The target is a DUF5104 domain-containing protein from an unclassified *Treponema*, and the chain used here may be only one domain of it. The binder is a nanobody, a single antibody domain of 116 residues that holds its target mainly through three loops, CDR1, CDR2 and CDR3. Residues are numbered sequentially along each chain.

Target sequence: MKKLFYVVVYGMILFTEGWGWPLIFQDMKHIEKKKAEALLLAIKNKDKISFKKHFIPHIEHFSSHYDEDVDHLFERFQIQTYEVIDVMVYESALYQDGEGIVQWNVSMLIATDIGELRLMFVDVRKDYRHKENVGIRGLFLLEERKADEIDFDDFDLSTLPYGVYVESIK

Starting design: QVQLQESGGGLVQAGGSLRLSCVASGRISNNWIDVWFRQAPGKERKFVAAIFGGGTSYAESVKGRFTISRDNAKNTVHLQMNSLKPEDTAVYYCHSLHFWLMREYWGKGTQVTVSS

Predicted complex (target, then binder):
């Protein structure tokens, strides 16, 4: 049975069972898959500097424990091999007077030597008010087998919280 | 664990209306993609309508006749079906997918029969 694909563009939901992904969404998945691979490589190599470069500037102003949380993520996940095996991406935008933020919301299933991981993040693609404000603003990493133990319905579609979260939303 | 229960199916004359409901046992929020599918006897399951966040989508065969809506406070998704045709006869399934967790759940289905 073919896997159902869900694609959302400005409130339009397209299902692709027996129908190919639109080219624009294939590009979004490819871009975010490559970013995830760069993040995973940084984790494998214990390269916190390369990992942090993918985040918005001044992320610590929005998440006061950011550096500690990155340290915790690198301590918690000791990976050697990884493969991104499933990706969901959708674009959301906050517009006021034709200005605002365009962001891509990403969820991925990753096969690793330590088991399946769930990687979730919000990637700011464009901020018309603060053009430098581009990159990941929120990232969550957990073991897939633990995902159902976490209540993600405490926040809605517009917000994964700012910062880095390891197996907890708090 | 989310459980989905459909209701509101039945027998109706062509040109009539039905309102399907899908009640979730757990919380439904804007993080959920909610979909109606239908399956006619001997046919594959086909997309009917979906709702995600503030957006909706419809199969071409039902546009203008069917309306999907969601009541998050009651954990319920609705499908208002107007101007029904015999070709709308099918078992209707509700489906919910959590965007972040990529977990999907299915209802058991409710029969809709449209007589000519």
């Amino acid at each position: 049975m073919k896997k159902l694909f869900y694609v959302v563009v400005y409130g339009m939901i397209l299902f692709t069972e027996g129908w190919g992904w639109p080219l624009i969404f294939q590009d979004m998945k490819h871009i975010e898959k490559k970013k995830a691979e760069a993040l995973l490589l940084a984790i494998k190599n214990k390269d916190k500097i390369s990992f942090k470069k993918h985040f918005i500037p001044h992320i610590e102003h929005f998440s006061s424990h950011y550096d500690e949380d990155v340290d915790h993520l690198f301590e918690r996940f000791q990976i050697q091999t990884y493969e991104v095996i499933d990706v969901m991406v959708y674009e959301s935008a906050l517009y006021q007077d034709g200005e605002g933020i365009v962001q891509w919301n990403v969820s991925m299933l990753i096969a690793t030597d330590i088991g399946e991981l769930r990687l979730m993040f919000v990637d700011v693609r464009k901020d018309y008010r603060h053009k430098e404000n581009v990159g990941i603003r929120g990232l969550f990493l957990l073991e897939e087998r633990k995902a159902d133990e976490i209540d993600f319905d405490d926040f809605d579609l517009s917000t994964l919280p700012y910062g880095v979260y390891v197996e907890s939303i708090k | 664990q989310v459980q989905l229960q459909e209701s509101g199916g039945g027998l109706v004359q062509a040109g009539g209306s039905l309102r399907l409901s899908c009640v979730a046992s757990g919380r439904i929020s804007n993080n959920w993609i909610d979909v109606w599918f239908r399956q006619a006897p001997g046919k594959e399951r086909k997309f009917v309508a979906a709702i995600f966040g503030g957006g909706t989508s419809y199969a071409e065969s039902v546009k203008g006749r069917f309306t999907i809506s969601r009541d998050n406070a009651k954990n319920t998704v609705h499908l208002q079906m107007n101007s029904l045709k015999p070709e709308d006869t099918a078992v209707y399934y509700c489906h919910s997918l959590h965007f972040w967790l990529m977990r999907e759940y299915w209802g058991k289905g409710t029969q809709v029969t449209v007589s000519s």

The site combines three kinds of surface. Target strands offer a largely hydrophobic patch around Met88, Val89, Tyr90 and Met120, with the charged Asp86 and Arg118 nearby. A target loop running from Asp151 to Leu157 mixes acidic residues with Phe152 and Phe155. A target helix adds Glu144 and Asp148.

Every structure and every outcome below comes from a structure prediction model; no binding has been measured in the laboratory.

### Step 1: Phe52Leu, Phe99Ile and Met102Ser

The first replacements fall in CDR2 (Phe52Leu) and CDR3 (Phe99Ile, Met102Ser). Predicted affinity falls sharply, so the starting design remains the best design so far. There, Phe52 packs against target Val8, Ile13, Tyr90 and Leu157, Phe99 covers Met88, Val89, Tyr90 and Asn105, and Met102 lies along Asp86, Val87, Met88, Ser107 and Arg118. The model finds no reliable placement for the changed design, so its new contacts cannot be read. All three new side chains are smaller, which probably leaves the hydrophobic patch less well covered.

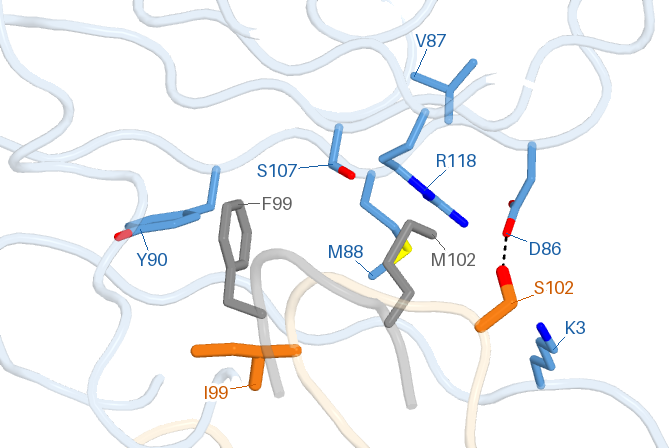
Met102Ser and Phe99Ile, with old side chains in gray, new ones in orange and target residues, including Met88, Tyr90 and Arg118, in blue. Each close-up shows one of several predicted models, with close polar atoms joined by dashes; some don't hold up in repeat predictions, and the text doesn't count them.

### Step 2: Thr56Val, Ser57Ile and Arg103Tyr

Two CDR2 replacements join Arg103Tyr in CDR3. Predicted affinity decreases, and the starting design stays in place. Thr56 only grazes target Met12 and Ile13, but the side chain of Ser57 hydrogen-bonds to the backbone of Ile13. Arg103 forms salt bridges with target Glu144 and Asp148, despite sitting near the like-charged Arg118. The new arrangement is too uncertain to interpret, but tyrosine has no positive charge with which to keep those salt bridges, a likely part of the loss.

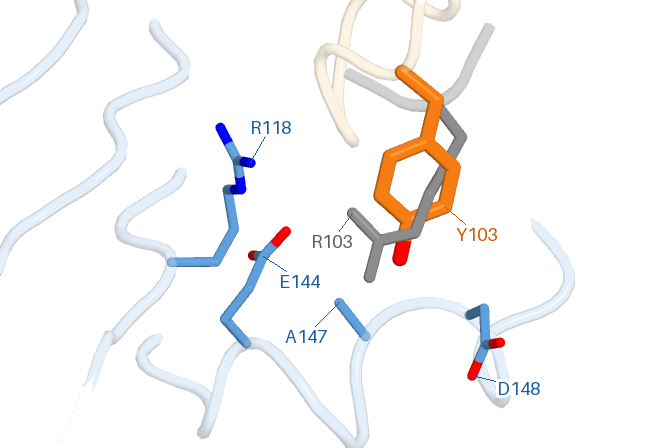
Arg103Tyr, with target Arg118, Glu144, Ala147 and Asp148.

### Step 3: Thr56Arg and Trp100Met

This step pairs Thr56Arg in CDR2 with Trp100Met in CDR3. The result is a large fall in predicted affinity, and neither replacement is kept. Trp100 packs on target Asn105, Val106 and Met120, while its backbone hydrogen-bonds to Ser107. No dependable pose shows what methionine does instead. Losing the aromatic ring is one possible cause, though Thr56Arg may contribute too.

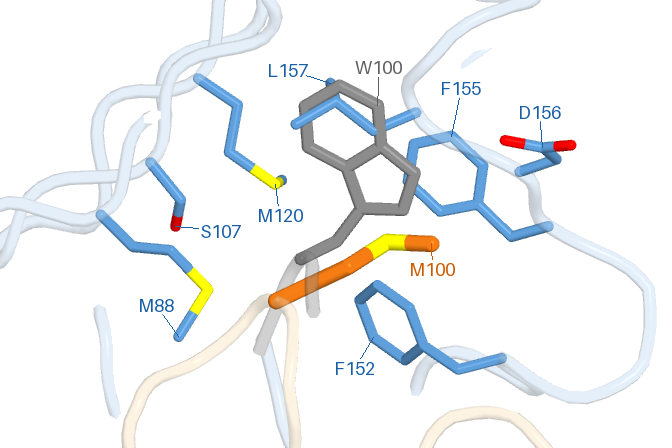
Trp100Met, with target residues including Ser107, Met120, Phe155 and Leu157.

### Step 4: Phe99Tyr and Glu104Ser

Both replacements are in CDR3. Predicted affinity drops steeply, leaving the starting design as the best so far. Glu104 has no steady contact with the target, whereas Phe99 packs on target Met88, Val89, Tyr90 and Asn105. The model again gives no trustworthy pose. Tyrosine is close to phenylalanine in shape but adds a polar hydroxyl, which may suit this mostly hydrophobic patch poorly.

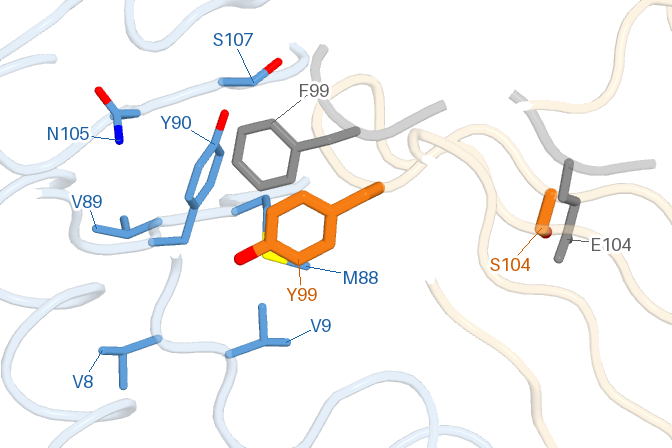
Phe99Tyr and Glu104Ser, with target residues including Met88, Val89, Tyr90 and Asn105.

### Step 5: Leu97Asp and Leu101Lys

Two CDR3 leucines become charged residues. Predicted affinity falls, and the starting design is retained. Leu97 packs on target Tyr6 and Met88. Leu101 rests on Ala147 and Phe152, and its backbone hydrogen-bonds to Arg118. The replacements' own contacts cannot be resolved. Lysine at 101 would place a charge where leucine meets two hydrophobic target residues, a plausible cost, but the two changes are not separated.

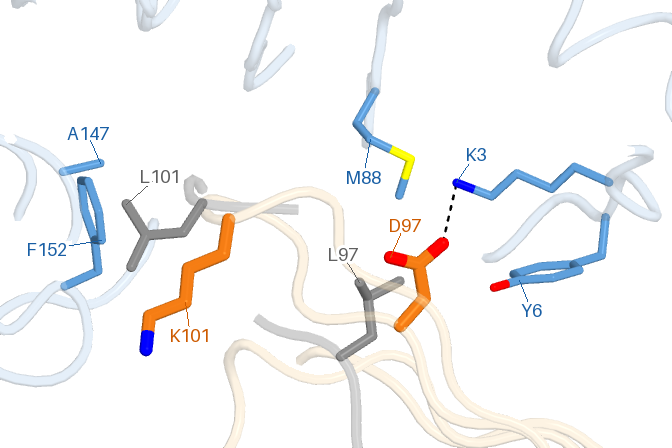
Leu101Lys and Leu97Asp, with target Lys3, Tyr6, Met88, Ala147 and Phe152.

### Step 6: Arg27Gln, Val35Phe and Phe52Trp

Two CDR1 replacements accompany Phe52Trp in CDR2. Predicted affinity decreases, so none is carried forward. Here a pose is available, and it has shifted. Arg27 brushes target Asp153, but Gln27 has no steady contact. Phe35 packs on Tyr10, where Val35 just touched Tyr6. Trp52 gives up Val8, Ile13, Tyr90 and Leu157 for Phe5 and Phe15, while the binder's His98 and Trp100 both gain Phe152. The two larger aromatic side chains may force the shift, and the new contacts do not appear to repay it.

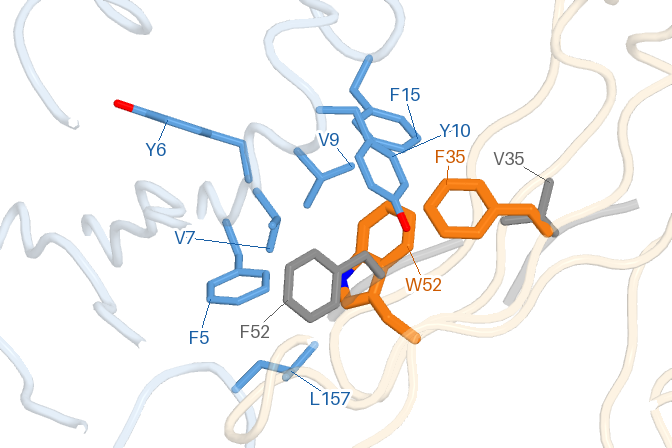
Phe52Trp and Val35Phe, with target residues including Phe5, Tyr10, Phe15 and Leu157.

### Step 7: Ile33Asn, Phe52Leu and Phe99Ile

Phe52Leu and Phe99Ile return, now with Ile33Asn in CDR1. Predicted affinity falls sharply once more, and the starting design still leads. Ile33 packs on target Tyr6, while Phe52 and Phe99 hold the contacts described in step 1. No confident placement emerges. Since Met102Ser is absent this time, it is not needed for a large predicted loss; the shared pair at 52 and 99 is a reasonable suspect, but not a proven one.

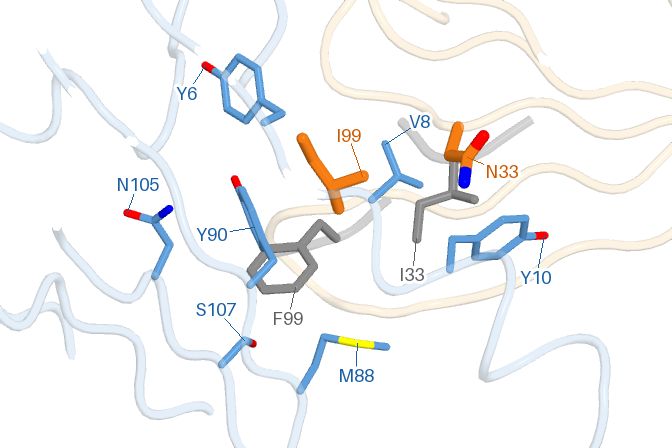
Phe99Ile and Ile33Asn, with target residues including Tyr6, Met88, Tyr90 and Asn105.

### Step 8: Leu97Trp, His98Tyr and Trp100Glu

Three CDR3 positions change together. The predicted loss of affinity is large, and the starting design is kept. Leu97 packs on target Tyr6 and Met88, His98 hydrogen-bonds to Asp153, and Trp100 covers Asn105, Val106 and Met120. The model cannot place the changed loop reliably. Glutamate at 100 swaps a broad aromatic surface for a negative charge, which probably hurts, although the other two replacements may also matter.

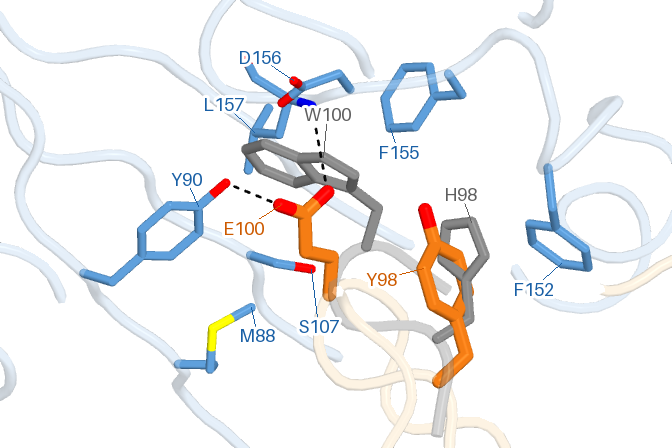
Trp100Glu and His98Tyr, with target residues including Met88, Phe152, Phe155 and Asp156.

### Step 9: Asn30Val and Trp100Phe

Asn30Val lies in CDR1 and Trp100Phe in CDR3. Predicted affinity again falls a long way, so the starting design stands. Asn30 makes only slight contact with target Leu157; Trp100 has the much larger footprint seen in step 3. The replacements' contacts remain unknown. Phenylalanine is aromatic but smaller than tryptophan, so an aromatic ring alone may not be enough at this position.

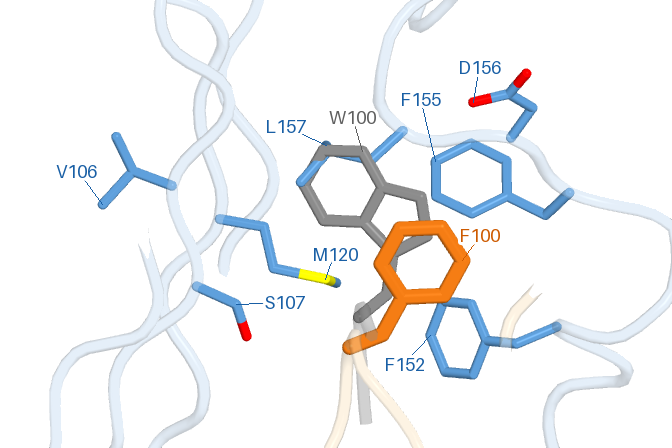
Trp100Phe, with target residues including Val106, Ser107, Met120 and Leu157.

### Step 10: Arg27Lys, Asn30Trp and Phe99Met

Two CDR1 replacements are combined with Phe99Met in CDR3. Predicted affinity decreases, and the best design so far does not change. The binder adopts a different pose. Lys27 has no steady contact, while Trp30 packs on target Asp154 and Phe155. Residue 99 leaves Met88, Val89, Tyr90 and Asn105; as methionine it packs on Phe155 and Asp156, with a backbone-to-backbone hydrogen bond to Leu157. Abandoning the strand patch probably costs more than these loop contacts return.

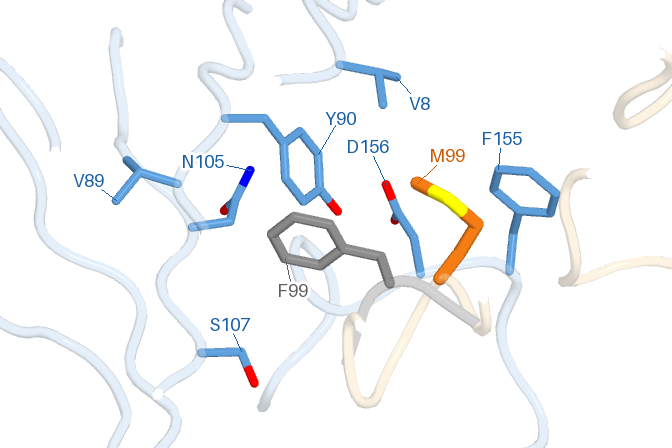
Phe99Met, with target residues including Val89, Tyr90, Phe155 and Asp156.

### Step 11: Ser29Arg and Leu97Trp

Ser29Arg is in CDR1 and Leu97Trp in CDR3. Predicted affinity falls, and the starting design is retained. Ser29 hydrogen-bonds to target Asp153; Arg29 forms salt bridges with both Asp151 and Asp153. Trp97 keeps Met88 but loses Tyr6. The pose also shifts: His98 gains Phe152 and Trp100 gains Leu157 and Leu160, while Phe47 loses Phe15 and Phe52 loses Val8. The contacts do not settle which replacement is responsible, but adding salt bridges is evidently no guarantee of a better prediction.

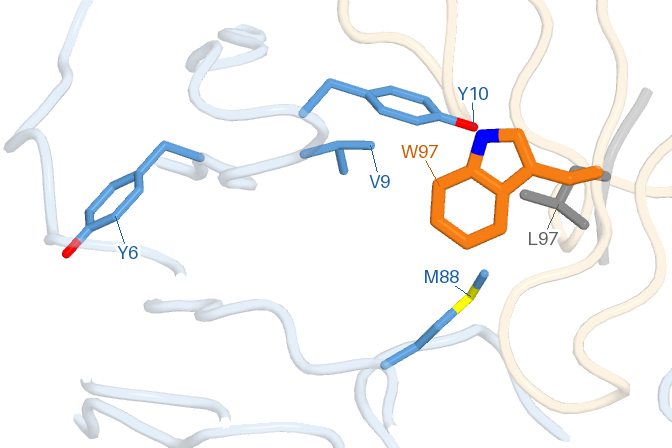
Leu97Trp, with target Tyr6, Val9, Tyr10 and Met88.

### Step 12: Ser57Asp and Met102Gln

Ser57Asp changes CDR2 and Met102Gln changes CDR3. Predicted affinity rises, and both replacements are carried forward in a new best design so far. Asp57 still packs on target Ile13 but loses the hydrogen bond to its backbone. Gln102 retains Asp86, Met88 and Arg118, gives up Val87 and Ser107, and gains hydrogen bonds to the backbone of Asp86 and to Arg118. Trp100 also picks up Leu157 and Ser158. Glutamine has a length similar to methionine's but is polar, which plausibly suits a spot between hydrophobic and charged target residues.

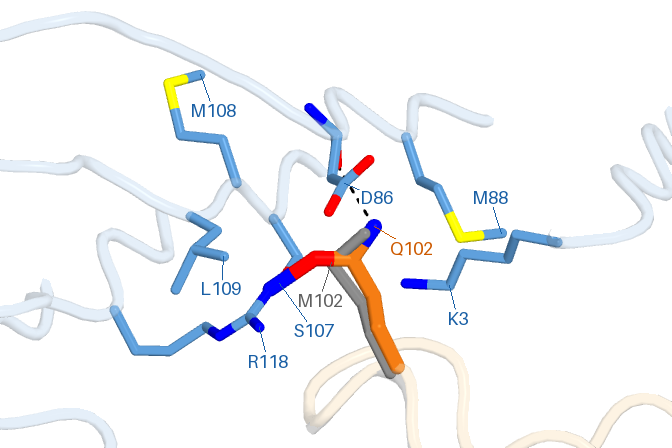
Met102Gln, with target residues including Asp86, Met88, Ser107 and Arg118.

### Step 13: Ser29Thr and Trp100Tyr

Starting from the step 12 design, Ser29Thr alters CDR1 and Trp100Tyr alters CDR3. Predicted affinity falls sharply, so the step 12 design remains the best. In it, Ser29 packs on target Asp153, while Trp100 covers Asn105, Val106, Met120, Leu157 and Ser158 and its backbone hydrogen-bonds to Ser107. No reliable pose follows the change. Both replacements are chemically modest, and the available contacts do not explain so large a loss.

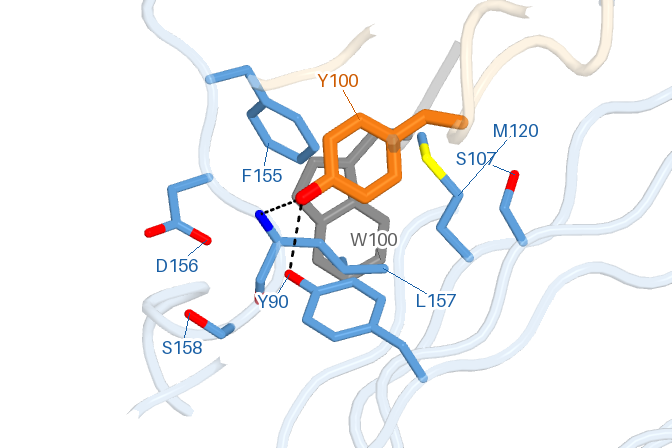
Trp100Tyr, with target residues including Ser107, Met120, Phe155 and Leu157.

### Step 14: Gly53Leu, Gly55Val and Leu97Lys

Two CDR2 glycines gain side chains, and Leu97Lys changes CDR3. Predicted affinity increases; all three replacements join the best design so far. Leu53 packs on target Val7 and Tyr90, and Val55 on Val9. Lys97 keeps Met88 but loses Tyr6. As the pose shifts, Phe52 gains Met12 and Trp100 gains Phe155, while Asp57 loses Ile13 and His95 loses Tyr6. Glycine has no side chain to offer, so the added hydrophobic contacts are a plausible source of the gain, though Leu97Lys cannot be separated from them.

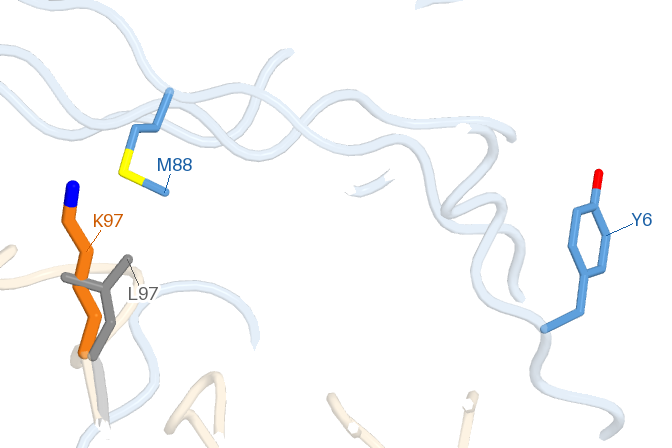
Leu97Lys, with target Tyr6 and Met88.

### Step 15: Asp34Ser and Trp100Tyr

Trp100Tyr returns, this time with Asp34Ser in CDR1 and on the step 14 design. Predicted affinity rises, and both replacements are kept. Residue 34 has no steady target contact before or after. Trp100 packs on target Asn105, Val106, Met120, Val122, Phe155, Asp156 and Leu157, and hydrogen-bonds to Asp156. Tyr100 packs on Met120, Phe152, Phe155 and Leu157; its side chain hydrogen-bonds to the backbone of Leu157, and its own backbone to Ser107 and Arg118.

Elsewhere, Lys97 gains a salt bridge with Asp86, while Phe52 loses Met12, Phe99 loses Asn105 and Gln102 no longer packs on Arg118. Tyrosine's mix of aromatic ring and polar hydroxyl may suit this part of the site. Its opposite result in step 13 came with a different partner and background, so the benefit appears to depend on context.

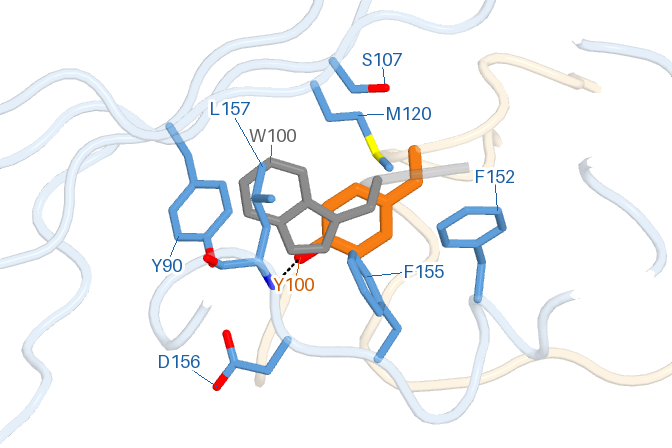
Trp100Tyr, with target residues including Ser107, Phe152, Phe155 and Leu157.

### Step 16: Ile33Thr and Phe99Leu

Ile33Thr is in CDR1 and Phe99Leu in CDR3. Predicted affinity falls by a large margin, and the step 15 design is retained. Ile33 now only skims target Met88, whereas Phe99 packs on Met88, Val89 and Tyr90. The replacement pose is unreliable. Leucine lacks the aromatic ring that spans this patch, a likely weakness, but the effect of Ile33Thr is not isolated.

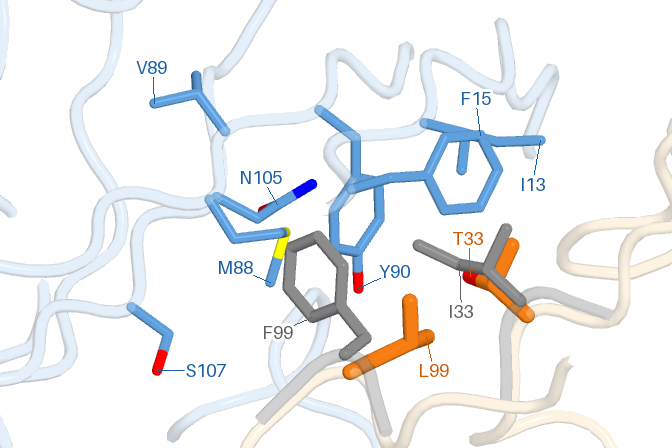
Phe99Leu and Ile33Thr, with target residues including Met88, Val89, Tyr90 and Asn105.

### Step 17: Phe52Val, Phe99Leu and Leu101Ala

Three hydrophobic residues, one in CDR2 and two in CDR3, become smaller ones. Predicted affinity drops sharply, and the step 15 design still leads. Val52 exchanges target Tyr90 for Val9. Leu99 merely grazes Met88 and loses Val89 and Tyr90. Ala101 still packs on Phe152, but its backbone hydrogen bond to Arg118 disappears. In the shifted pose, Arg27 gains a salt bridge with Asp153, while Ser29 and His98 lose their contacts with that residue. The smaller side chains probably cover the strand patch too thinly.

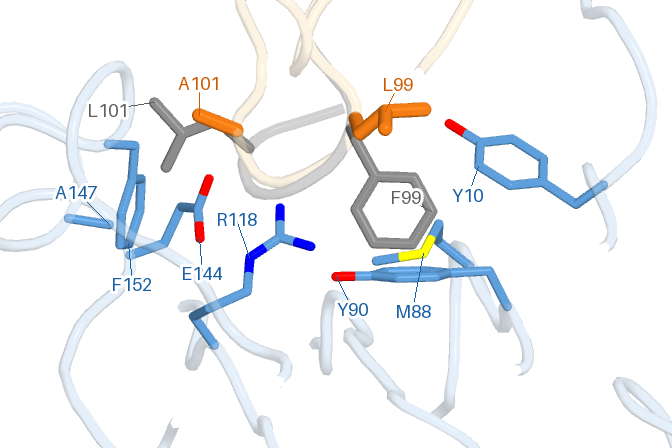
Phe99Leu and Leu101Ala, with target residues including Met88, Tyr90, Arg118 and Phe152.

### Step 18: Phe52Ser and Asp57Glu

Both replacements are in CDR2. The outcome is a large decrease in predicted affinity, and the step 15 design is unchanged. Phe52 packs on target Tyr90, while Asp57 barely meets Leu14. The new contacts cannot be determined with confidence. Serine is small and polar, so it is unlikely to replace the phenylalanine's contact with Tyr90; the part played by Asp57Glu is unclear.

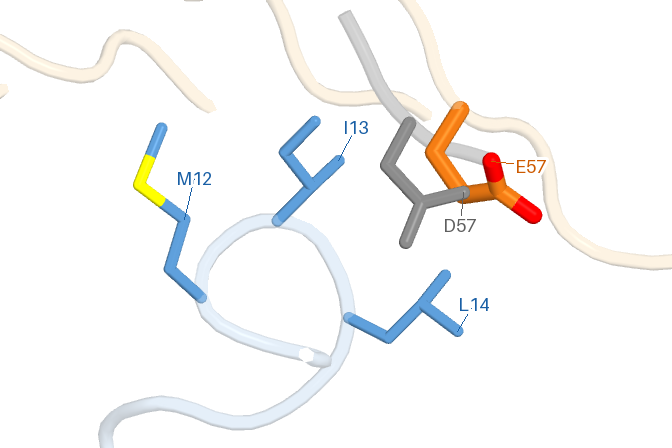
Asp57Glu, with target Met12, Ile13 and Leu14.

### The overall best design

The step 15 design is the overall best, with predicted affinity far above that of the starting design. It carries Asp34Ser, Gly53Leu, Gly55Val, Ser57Asp, Leu97Lys, Trp100Tyr and Met102Gln.

Final design: QVQLQESGGGLVQAGGSLRLSCVASGRISNNWISVWFRQAPGKERKFVAAIFLGVTDYAESVKGRFTISRDNAKNTVHLQMNSLKPEDTAVYYCHSKHFYLQREYWGKGTQVTVSS

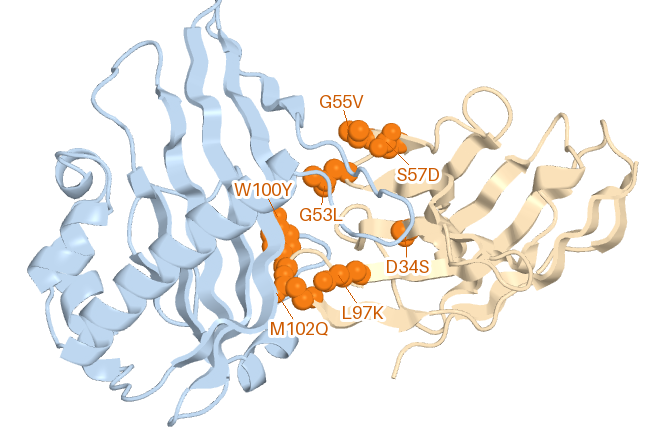
The whole final complex, with the target in pale blue, the binder in pale orange and the side chains that differ from the start as orange spheres.

### What this target wants from a binder

The predictions favor an aromatic, hydrophobic center. Phe99 covers target Met88, Val89 and Tyr90, and Phe52 packs on Tyr90. Every replacement tried at either position accompanies a predicted loss, though never alone. Leucine at 53 and valine at 55 arrive with a gain and may extend this hydrophobic contact.

Around that center, CDR3 needs more varied chemistry. Position 102 favors a long polar side chain: glutamine reaches Asp86, Met88 and Arg118, while serine appears in a failed combination. Lysine at 97 can pair with Asp86 and still pack on Met88; aspartate and tryptophan there accompany losses. Tyrosine at 100 combines ring contacts with a hydrogen bond to the backbone of Leu157, but its benefit depends on context. Leu101 packs on Phe152, and Arg103 forms a salt bridge with Asp148; the replacements tried at both accompany losses.

The acidic target loop favors positive or hydrogen-bonding partners. In the final model, Arg27 pairs with Asp151, while Ser29, Trp32 and His98 hydrogen-bond to Asp153. The side chain of Asn31 hydrogen-bonds to the backbone of Phe152 and Phe155. Asn31 and Trp32 were never varied, so their importance is inferred from contacts alone.

The predictions advise against shrinking Phe52 or Phe99, placing a negative charge at 97 or 100, or trusting an added salt bridge to make up for a shifted pose. Because every step combines replacements, these are guides for further testing, not isolated effects.